The target is the phosphocarrier protein HPr from Mycoplasmatota: MEREFVVTNEQGIHARPATKLVQLANDFSADLDLLYKGSTVDLKSIMGVLSLGVTRGSLVVIRANGEDENEAIKQITKFFQELNN

The starting antibody Fv, with heavy (H:) and light (L:) chains each numbered sequentially and target residues left unprefixed, is: VH: DVQLQESGPSLVKPSQTLSLTCSVTGDSITKNNQSWIRKFPGNRLEYMGYVNLDGLSTYNPSLKSRISITRDTSKNQYYLDLNSVTTEDTATYYCANRNSKYWGQGTLVTVSA VL: DIVLTQSPATLSVTPGNSVSLSCRASQSVDYRLHWYQQKSHESPRLLIKYVSSLMSGIPSRFRGRGRGTRFRLSINSVETEDFGMYFCQQREWEPLTFGGGTKLEIK

A model of the two together, with the target as the first chain:
Amino acid sequence: MEREFVVTNEQGIHARPATKLVQLANDFSADLDLLYKGSTVDLKSIMGVLSLGVTRGSLVVIRANGEDENEAIKQITKFFQELNN
Amino acid sequence: DVQLQESGPSLVKPSQTLSLTCSVTGDSITKNNQSWIRKFPGNRLEYMGYVNLDGLSTYNPSLKSRISITRDTSKNQYYLDLNSVTTEDTATYYCANRNSKYWGQGTLVTVSA
Amino acid sequence: DIVLTQSPATLSVTPGNSVSLSCRASQSVDYRLHWYQQKSHESPRLLIKYVSSLMSGIPSRFRGRGRGTRFRLSINSVETEDFGMYFCQQREWEPLTFGGGTKLEIK
């Protein structure tokens, strides 16, 4: 399952929101990937997520695969809605 | 199919180091954060800390000068070391993954002279 | 640290009746609150993620609601297998913290 998100937060996915996103990702058993500009990282790795340098206006794709993939995508969607507000 | 099992001593003397092992089968410990949680007499639960899948550890500040959580990925095990224990560290110790889906059975550790 | 206050400490109920357990946070945890059950001689069991999302295999008689600082766990028509301890846990702020628990016991 994949879902696209546009990051409209002024500072992008920097250390504070990256930490929150990784903590959220670690609540799920599903494999979770963050895709950006041809790179793929494990969404559960803080080092991986920070390495992408996702900035304001960026399009990212979240890929979820596992028994709780639907709940994971639901909660990640809420995360981006809150981040972009 | 995923199982966690705590092992280690059931009795530790004050001022010594409490050392526990969590053995994991059915999945790799590198896929998720791995946690230690303890339950005191009187049913109070405390989240002690975790080691993340990058091998970095985060600790409850109340324990940070005394606690170490480490892992050995080749054995699929992770460890708790708690230094300078007192009788107030008497508790049932659980290993669990951070997503809280899988828990060990728990092991009672008594700190007594 | 975020303090979670659960009330009542003990709740006596006749099987078949419904109950509601309270959890109050010392500051907002938004919707990042989980519920656990622990029966005698067992490890804690995750019942509900994110206020209202039931874990697989948890009966629909369990229901959670709330946001911010006030949360409730409801059990409609309590069954004998439901007796035990119930803990809330917040996951918004490090360190993660648990409530003091509510003991659900037979009346």
């Amino acid at each position: 399952m994949e879902r696209e998100f546009v990051v409209t937060n002024e500072q992008g996915i920097h250390a504070r929101p990256a930490t929150k996103l990784v903590q959220l990702a670690n609540d799920f058993s599903a494999d979770l990937d963050l895709l950006y500009k041809g790179s793929t990282v494990d969404l559960k790795s803080i080092m991986g997520v920070l390495s992408l340098g996702v900035t304001r206006g960026s399009l990212v794709v979240i890929r979820a695969n596992g028994e709780d993939e639907n709940e994971a995508i639901k909660q990640i969607t809420k995360f981006f809605q809150e981040l972009n507000n | 199919d995923v199982q966690l099992q705590e092992s280690g001593p059931s009795l530790v003397k004050p001022s010594q180091t409490l050392s526990l092992t969590c053995s994991v089968t059915g999945d790799s410990i590198t896929k998720n954060n791995q946690s230690w949680i303890r339950k005191f007499p009187g049913n109070r639960l405390e989240y002690m800390g975790y080691v993340n899948l990058d091998g970095l550890s985060t600790y409850n500040p109340s324990l940070k000068s005394r606690i170490s959580i480490t892992r050995d990925t080749s054995k699929n095990q992770y460890y708790l070391d708690l230094n300078s224990v007192t009788t107030e560290d008497t508790a049932t110790y659980y290993c669990a993954n951070r997503n809280s889906k899988y828990w060990g059975q728990g092991t009672l550790v008594t700190v007594s002279a | 640290d975020i303090v979670l206050t659960q009330s009542p400490a003990t709740l006596s109920v006749t099987p078949g009746n419904s109950v509601s357990l309270s959890c109050r946070a010392s500051q907002s945890v938004d919707y990042r609150l989980h519920w656990y059950q622990q029966k005698s001689h067992e490890s804690p069991r995750l019942l509900i993620k994110y206020v209202s999302s039931l874990m697989s295999g948890i009966p629909s008689r369990f229901r959670g609601r709330g946001r911010g600082t006030r949360f409730r766990l409801s059990i409609n028509s309590v069954e004998t297998e439901d007796f035990g301890m119930y803990f809330c846990q917040q996951r918004e702020w490090e360190p993660l913290t648990f409530g003091g628990g509510t003991k659900l016991e037979i009346k």

Every structure and every effect on binding described here comes from computation rather than experiment.

## Variant 1: H:32 and H:99

H:Asn32 to Tyr and H:Asn99 to Thr together leave the prediction about level with the starting design. In CDR-H1, the tyrosine gives up a hydrogen bond to Lys44 and rests against Ser29, while in CDR-H3 the threonine keeps the contacts with Asp27 and Phe28. H:Arg98 gains a salt bridge to Asp27, but L:Tyr50 loses some packing, so gains and losses may cancel. Neither change is kept.

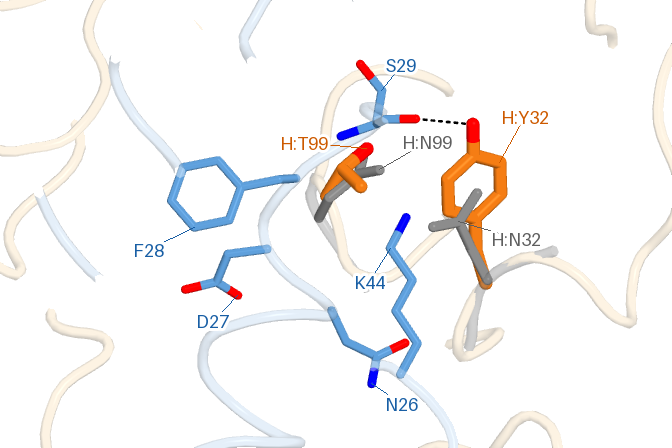
H:Asn99 to Thr and H:Asn32 to Tyr near Asn26, Asp27, Ser29 and Lys44, with old side chains gray, new ones orange and target residues blue. Only one of the repeated predictions is pictured each time, with dashes for its possible hydrogen bonds; the discussion ignores those that don't recur across predictions.

## Variant 2: H:53 and H:99

Changing H:Leu53 to Thr and H:Asn99 to Ser makes no appreciable predicted difference. In CDR-H2, the leucine's packing against the Lys44–Ser45 loop gives way to a hydrogen bond with the Lys44 backbone. The serine loses Phe28 but forms a backbone-to-backbone hydrogen bond with Asn26. The exchanges appear even, and the starting design remains the running best.

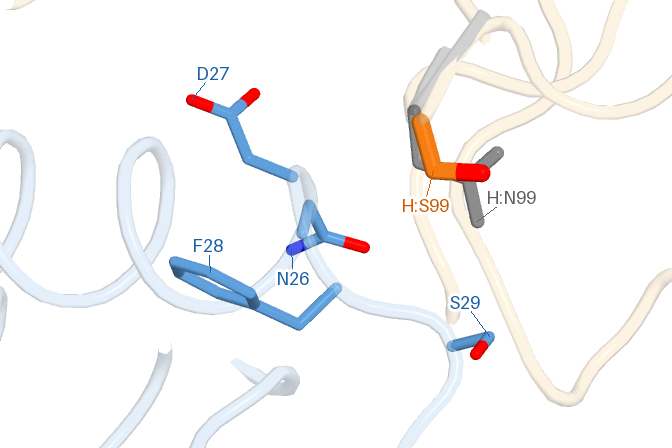
H:Asn99 to Ser beside Asn26, Asp27, Phe28 and Ser29.

## Variant 3: H:54 and H:98

With H:Asp54 to Lys and H:Arg98 to Lys, the variant comes out far behind in the prediction. The aspartate had hydrogen-bonded to Ser45 and lain against Met47, whereas the arginine only grazed the target. No reliable bound arrangement emerges, so new contacts cannot be read. Replacing a short hydrogen-bond acceptor with a long cation is a plausible cause, though untested alone.

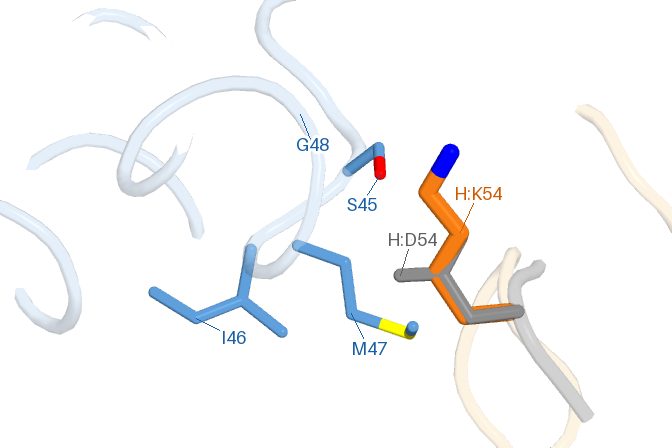
H:Asp54 to Lys, overlaid on the earlier design's pose, near Ser45, Ile46 and Met47.

## Variant 4: H:32 and H:98

H:Asn32 to Gly combined with H:Arg98 to Tyr is expected to help. The glycine forfeits the hydrogen bond to Lys44, but the tyrosine lies against Asn26 and Ser29, where arginine made only glancing contact. H:Asn33 also gains a backbone hydrogen bond to Asn26. The ring may supply a broader contact surface while glycine lets CDR-H1 settle. Both changes enter the running best.

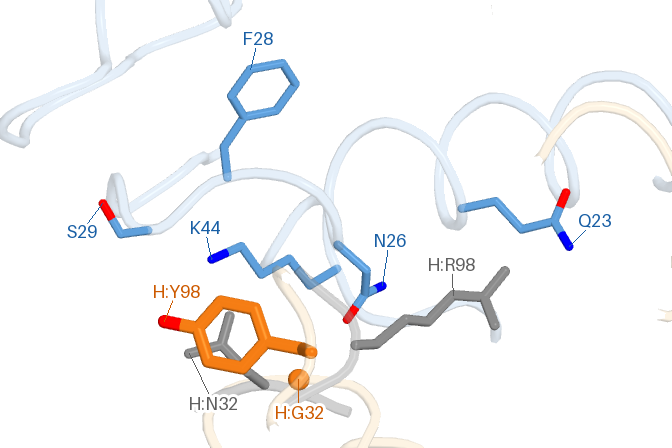
H:Arg98 to Tyr and H:Asn32 to Gly with Gln23, Asn26, Ser29 and Lys44.

## Variant 5: H:32 and H:53

The pairing of H:Gly32 to Leu and H:Leu53 to Ser falls behind the running best in the prediction. The new leucine merely brushes Lys44. The serine bonds to the Lys44 backbone but surrenders packing against Asp42, Lys44 and Ser45. H:Asn33 also loses its backbone bond to Asn26, suggesting a less favorable seating of CDR-H1.

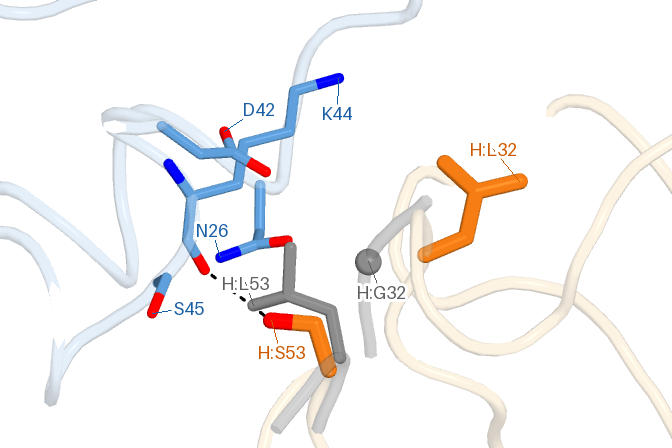
H:Leu53 to Ser and H:Gly32 to Leu near Asn26, Asp42, Lys44 and Ser45.

## Variant 6: L:92 and L:94

L:Glu92 to Tyr and L:Glu94 to Leu, both in CDR-L3, are expected to hurt. A salt bridge to Lys20 becomes a neutral hydrogen bond with packing, and a hydrogen bond to Gln23 becomes packing alone. L:Trp93 gains contact with Arg16 and Lys20, yet that apparently fails to replace two acidic partners for this polar, positively charged stretch.

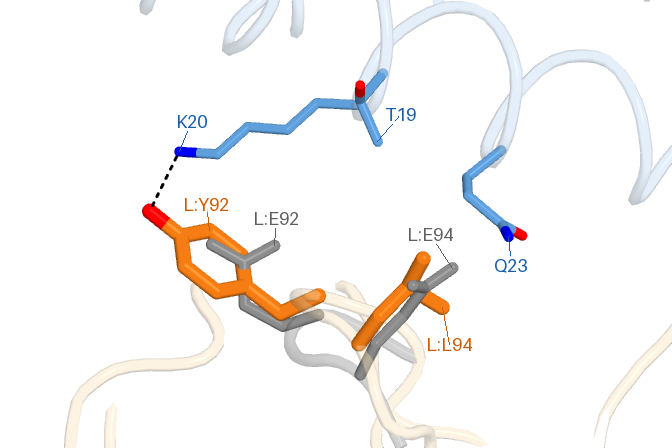
L:Glu92 to Tyr and L:Glu94 to Leu facing Thr19, Lys20 and Gln23.

## Variant 7: H:32 and H:53

When H:Gly32 to Ser accompanies H:Leu53 to Tyr, the design comes out behind in the prediction. The serine stays at the fringe of Asn26, and the tyrosine keeps the leucine's packing while adding a hydrogen bond to Asp42. However, H:Asn33 loses its bond to Asn26, and L:Lys49 its bond to the Asp27 backbone. The local gain seems to cost fit elsewhere.

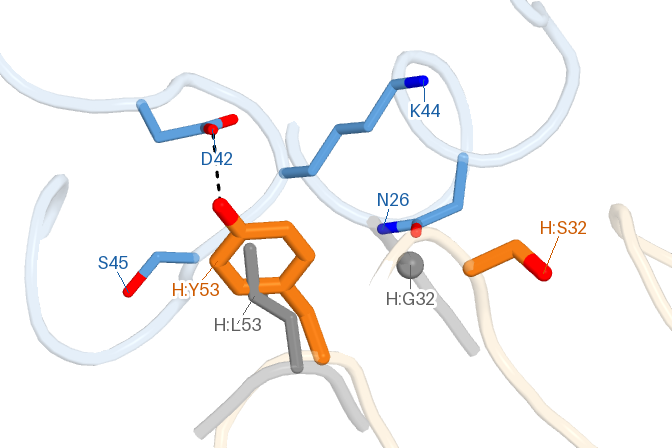
H:Leu53 to Tyr and H:Gly32 to Ser among Asn26, Asp42, Lys44 and Ser45.

## Variant 8: H:33 and L:91

H:Asn33 to Phe with L:Arg91 to Lys comes out far ahead in the prediction. The phenylalanine retains the backbone bond to Asn26 and spreads along the helix to Val22 and Gln23, while H:Tyr50 gains a hydrogen bond to Gln23. The lysine preserves the salt bridge to Asp27. Burial of helix surface under the ring is the likeliest explanation, although the changes are not separated. This becomes the running best.

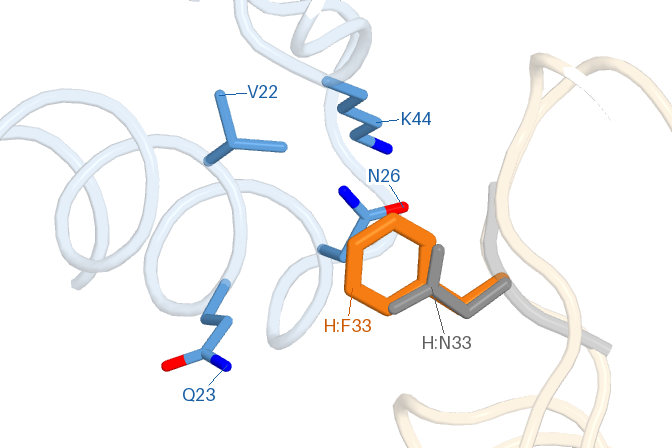
H:Asn33 to Phe with Val22, Gln23, Asn26 and Lys44.

## Variant 9: H:50 and L:91

Together, H:Tyr50 to Leu and L:Lys91 to Thr are expected to hurt greatly. Neither replacement keeps a lasting hold on the target, so the hydrogen bond to Gln23 and the salt bridge to Asp27 both disappear. L:Glu92 also loses its backbone bond to Lys20. These shorter side chains probably lack both the reach and the chemistry to engage the helix.

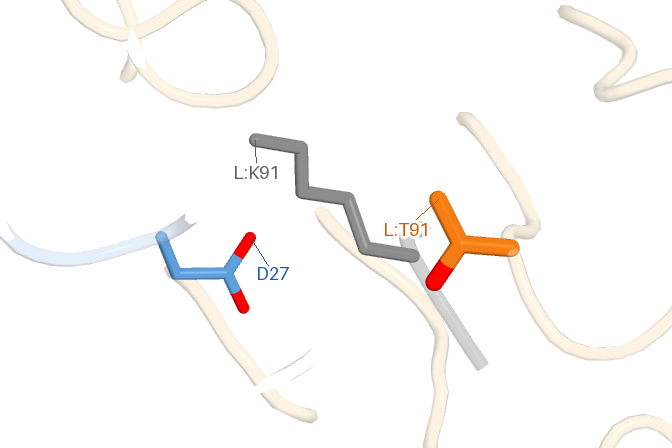
L:Lys91 to Thr opposite Asp27.

## Variant 10: H:50 and H:99

A variant carrying H:Tyr50 to Ala and H:Asn99 to His trails in the prediction. The histidine extends contact from Asp27 to Phe28 and Ser29, but alanine cannot bond to Gln23. H:Phe33 also loses touch with Gln23, and L:Glu92 with the Lys20 bond it had made. As in variant 9, removing H:Tyr50 coincides with a looser modelled grip on this helix.

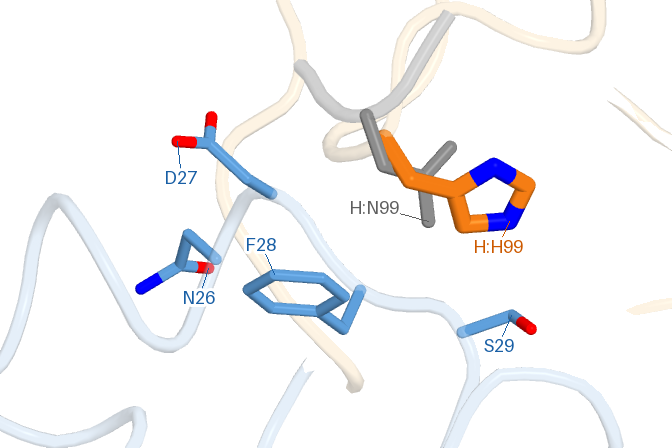
H:Asn99 to His beside Asn26, Asp27, Phe28 and Ser29.

## Variant 11: H:53 and H:54

H:Leu53 to Phe and H:Asp54 to Glu put the design behind in the prediction. The ring adds contact with Asp42. The glutamate keeps the hydrogen bonds to Ser45 and the Met47 backbone, and adds another to the Ile46 backbone. These richer contacts do not explain the result, though two larger neighbors may strain CDR-H2.

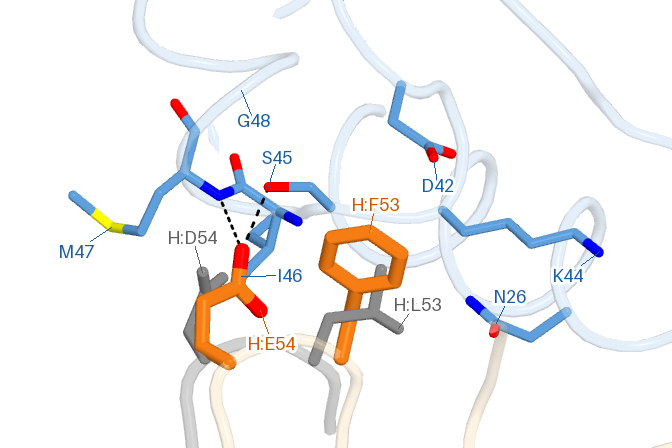
H:Asp54 to Glu and H:Leu53 to Phe near Asp42, Lys44, Ser45, Ile46 and Met47.

## Variant 12: H:53 and L:92

Combining H:Leu53 to Trp with L:Glu92 to Gln is expected to hurt severely. The original residues met Lys44 and Ser45 on one side of the site and Lys20 on the other, but the variant cannot be placed on the target with any certainty. An oversized ring, the lost negative charge or both could be responsible.

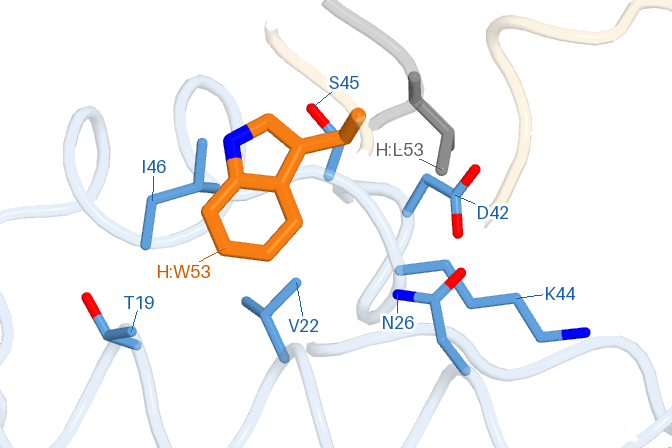
H:Leu53 to Trp near Asn26, Asp42, Lys44, Ser45 and Ile46.

## Variant 13: H:33 and L:50

The prediction puts H:Phe33 to Ala with L:Tyr50 to Arg behind the running best. Alanine keeps the backbone bond to Asn26 but none of the ring's packing. In CDR-L2, the tyrosine had spanned Leu24, Asp27, Phe28, Glu71 and Gln75, whereas arginine engages only Gln75. Losing both aromatic surfaces is the probable cost.

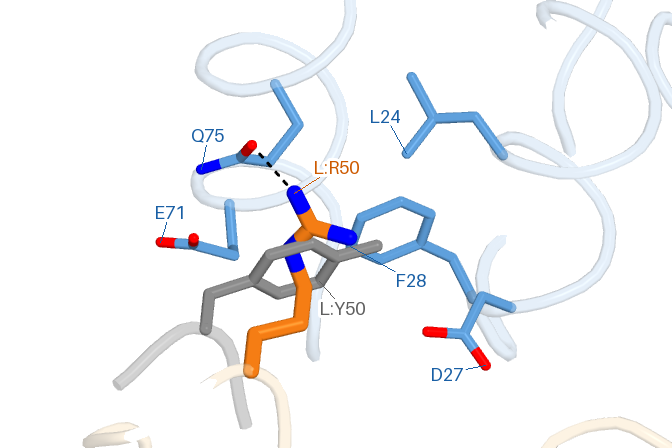
L:Tyr50 to Arg with Leu24, Asp27, Phe28, Glu71 and Gln75.

## Variant 14: H:32 and L:92

H:Gly32 to Ala plus L:Glu92 to Ala is expected to hurt. The heavy-chain alanine skims Asn26 just as glycine did, while the light-chain alanine loses the backbone hydrogen bond to Lys20. Alanine has the same backbone groups, so the glutamate side chain may help hold the loop near the lysine.

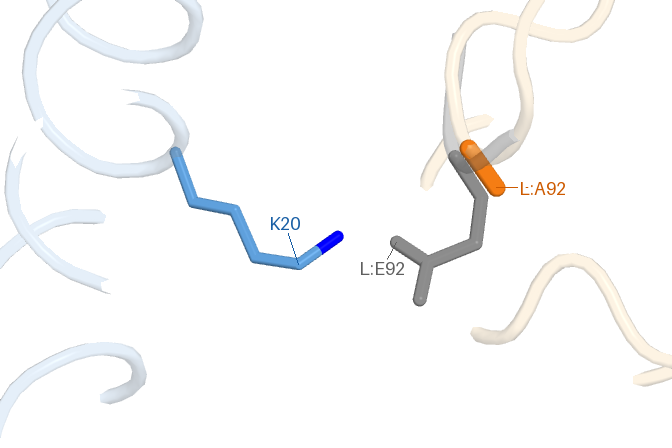
L:Glu92 to Ala opposite Lys20.

## Variant 15: H:53 and L:52

With H:Leu53 to Thr and L:Ser52 to Glu, the variant comes out ahead in the prediction. Threonine both lies against Lys44 and hydrogen-bonds to its backbone, a combination that serine lacked in variant 5. L:52 makes no persistent target contact before or after. Since threonine brought no net gain in variant 2, an indirect effect of the glutamate or the changed background may contribute. Both changes join the running best.

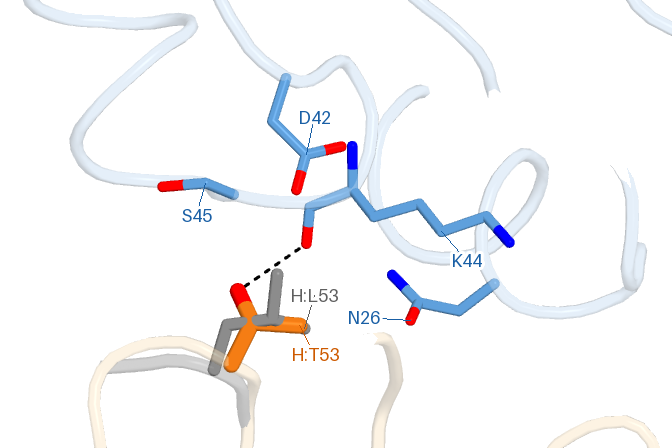
H:Leu53 to Thr near Asn26, Asp42, Lys44 and Ser45.

## Variant 16: H:58 and L:92

H:Thr58 to Tyr alongside L:Glu92 to Phe falls behind in the prediction. Neither residue at H:58 engages the target consistently. The phenylalanine only brushes Lys20, and the backbone hydrogen bond is gone. This adds to the circumstantial case for an acid at L:92.

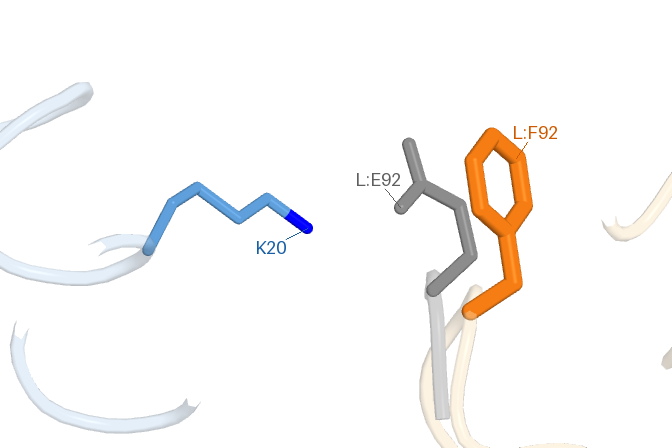
L:Glu92 to Phe opposite Lys20.

## Variant 17: H:32 and L:50

The prediction is essentially unmoved by H:Gly32 to Ala and L:Tyr50 to Phe. Phenylalanine loses the hydrogen bond to Asp27 but still covers Leu24, Asp27, Phe28 and Gln75, suggesting that the ring matters more than its hydroxyl. Alanine again only skims Asn26, and L:Glu92 gains a salt bridge to Lys20. Alanine's apparent tolerance here points toward L:92 as the trouble in variant 14. The running best is unchanged.

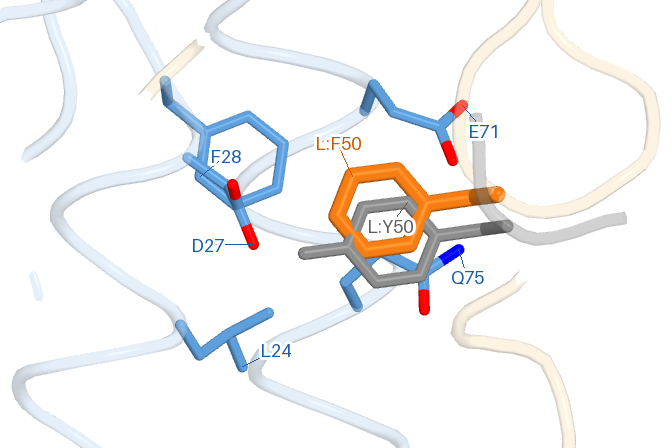
L:Tyr50 to Phe with Leu24, Asp27, Phe28, Glu71 and Gln75.

## Variant 18: H:52 and H:99

H:Asn52 to Asp and H:Asn99 to Ser finish about even with the running best in the prediction. The aspartate stays at the margin of Ile46, and serine keeps the contact with Asp27. H:Phe33 and H:Tyr98 pick up some packing without evident benefit, and neither change is carried forward.

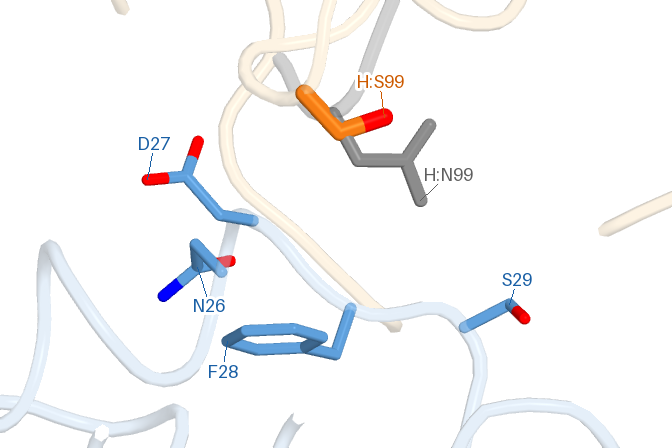
H:Asn99 to Ser near Asn26, Asp27, Phe28 and Ser29.

## What the target asks of a binder

The best design overall is variant 15, which comes out far ahead of the start in the prediction and has a confidently modelled interface. It carries H:Gly32, H:Phe33, H:Thr53, H:Tyr98, L:Glu52 and L:Lys91.

Its sequence is: VH: DVQLQESGPSLVKPSQTLSLTCSVTGDSITKGFQSWIRKFPGNRLEYMGYVNTDGLSTYNPSLKSRISITRDTSKNQYYLDLNSVTTEDTATYYCANYNSKYWGQGTLVTVSA VL: DIVLTQSPATLSVTPGNSVSLSCRASQSVDYRLHWYQQKSHESPRLLIKYVESLMSGIPSRFRGRGRGTRFRLSINSVETEDFGMYFCQQKEWEPLTFGGGTKLEIK

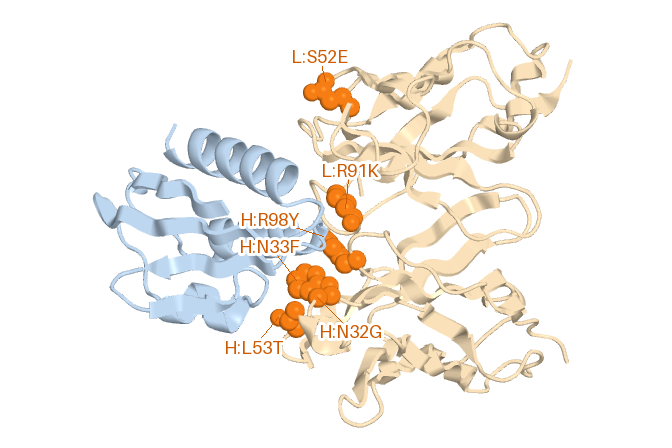
The final complex, with the target pale blue, the binder pale orange and side chains that differ from the start as orange spheres.

The predictions favor aromatic cover over the target's Lys20–Asp27 helix and the adjoining loop: H:Phe33 across Val22, Gln23 and Asn26, H:Tyr98 against Asn26, and Tyr or Phe at L:50 over Leu24 and Phe28. Around these rings they favor matched polar partners, namely a long cation at L:91 for Asp27, glutamate at L:92 near Lys20, and H:Tyr50 and L:Glu94 bonding to Gln23. The salt bridges from H:Lys101 to Glu67 and from L:Lys49 to Asp68 are present at both start and finish, though never tested.

At Lys44–Met47, compact hydrogen-bonding residues fare best, with threonine at H:53 and aspartate at H:54. Glycine or alanine suits H:32, and H:99 accepts small polar side chains.

Because every variant pairs two changes, these preferences remain inferences. The predictions argue against aromatic bulk at H:53, longer side chains at H:54, removing the rings at H:33, H:50 or L:50, and neutralizing L:91 or L:92. Extra contacts alone are no assurance of better predicted binding.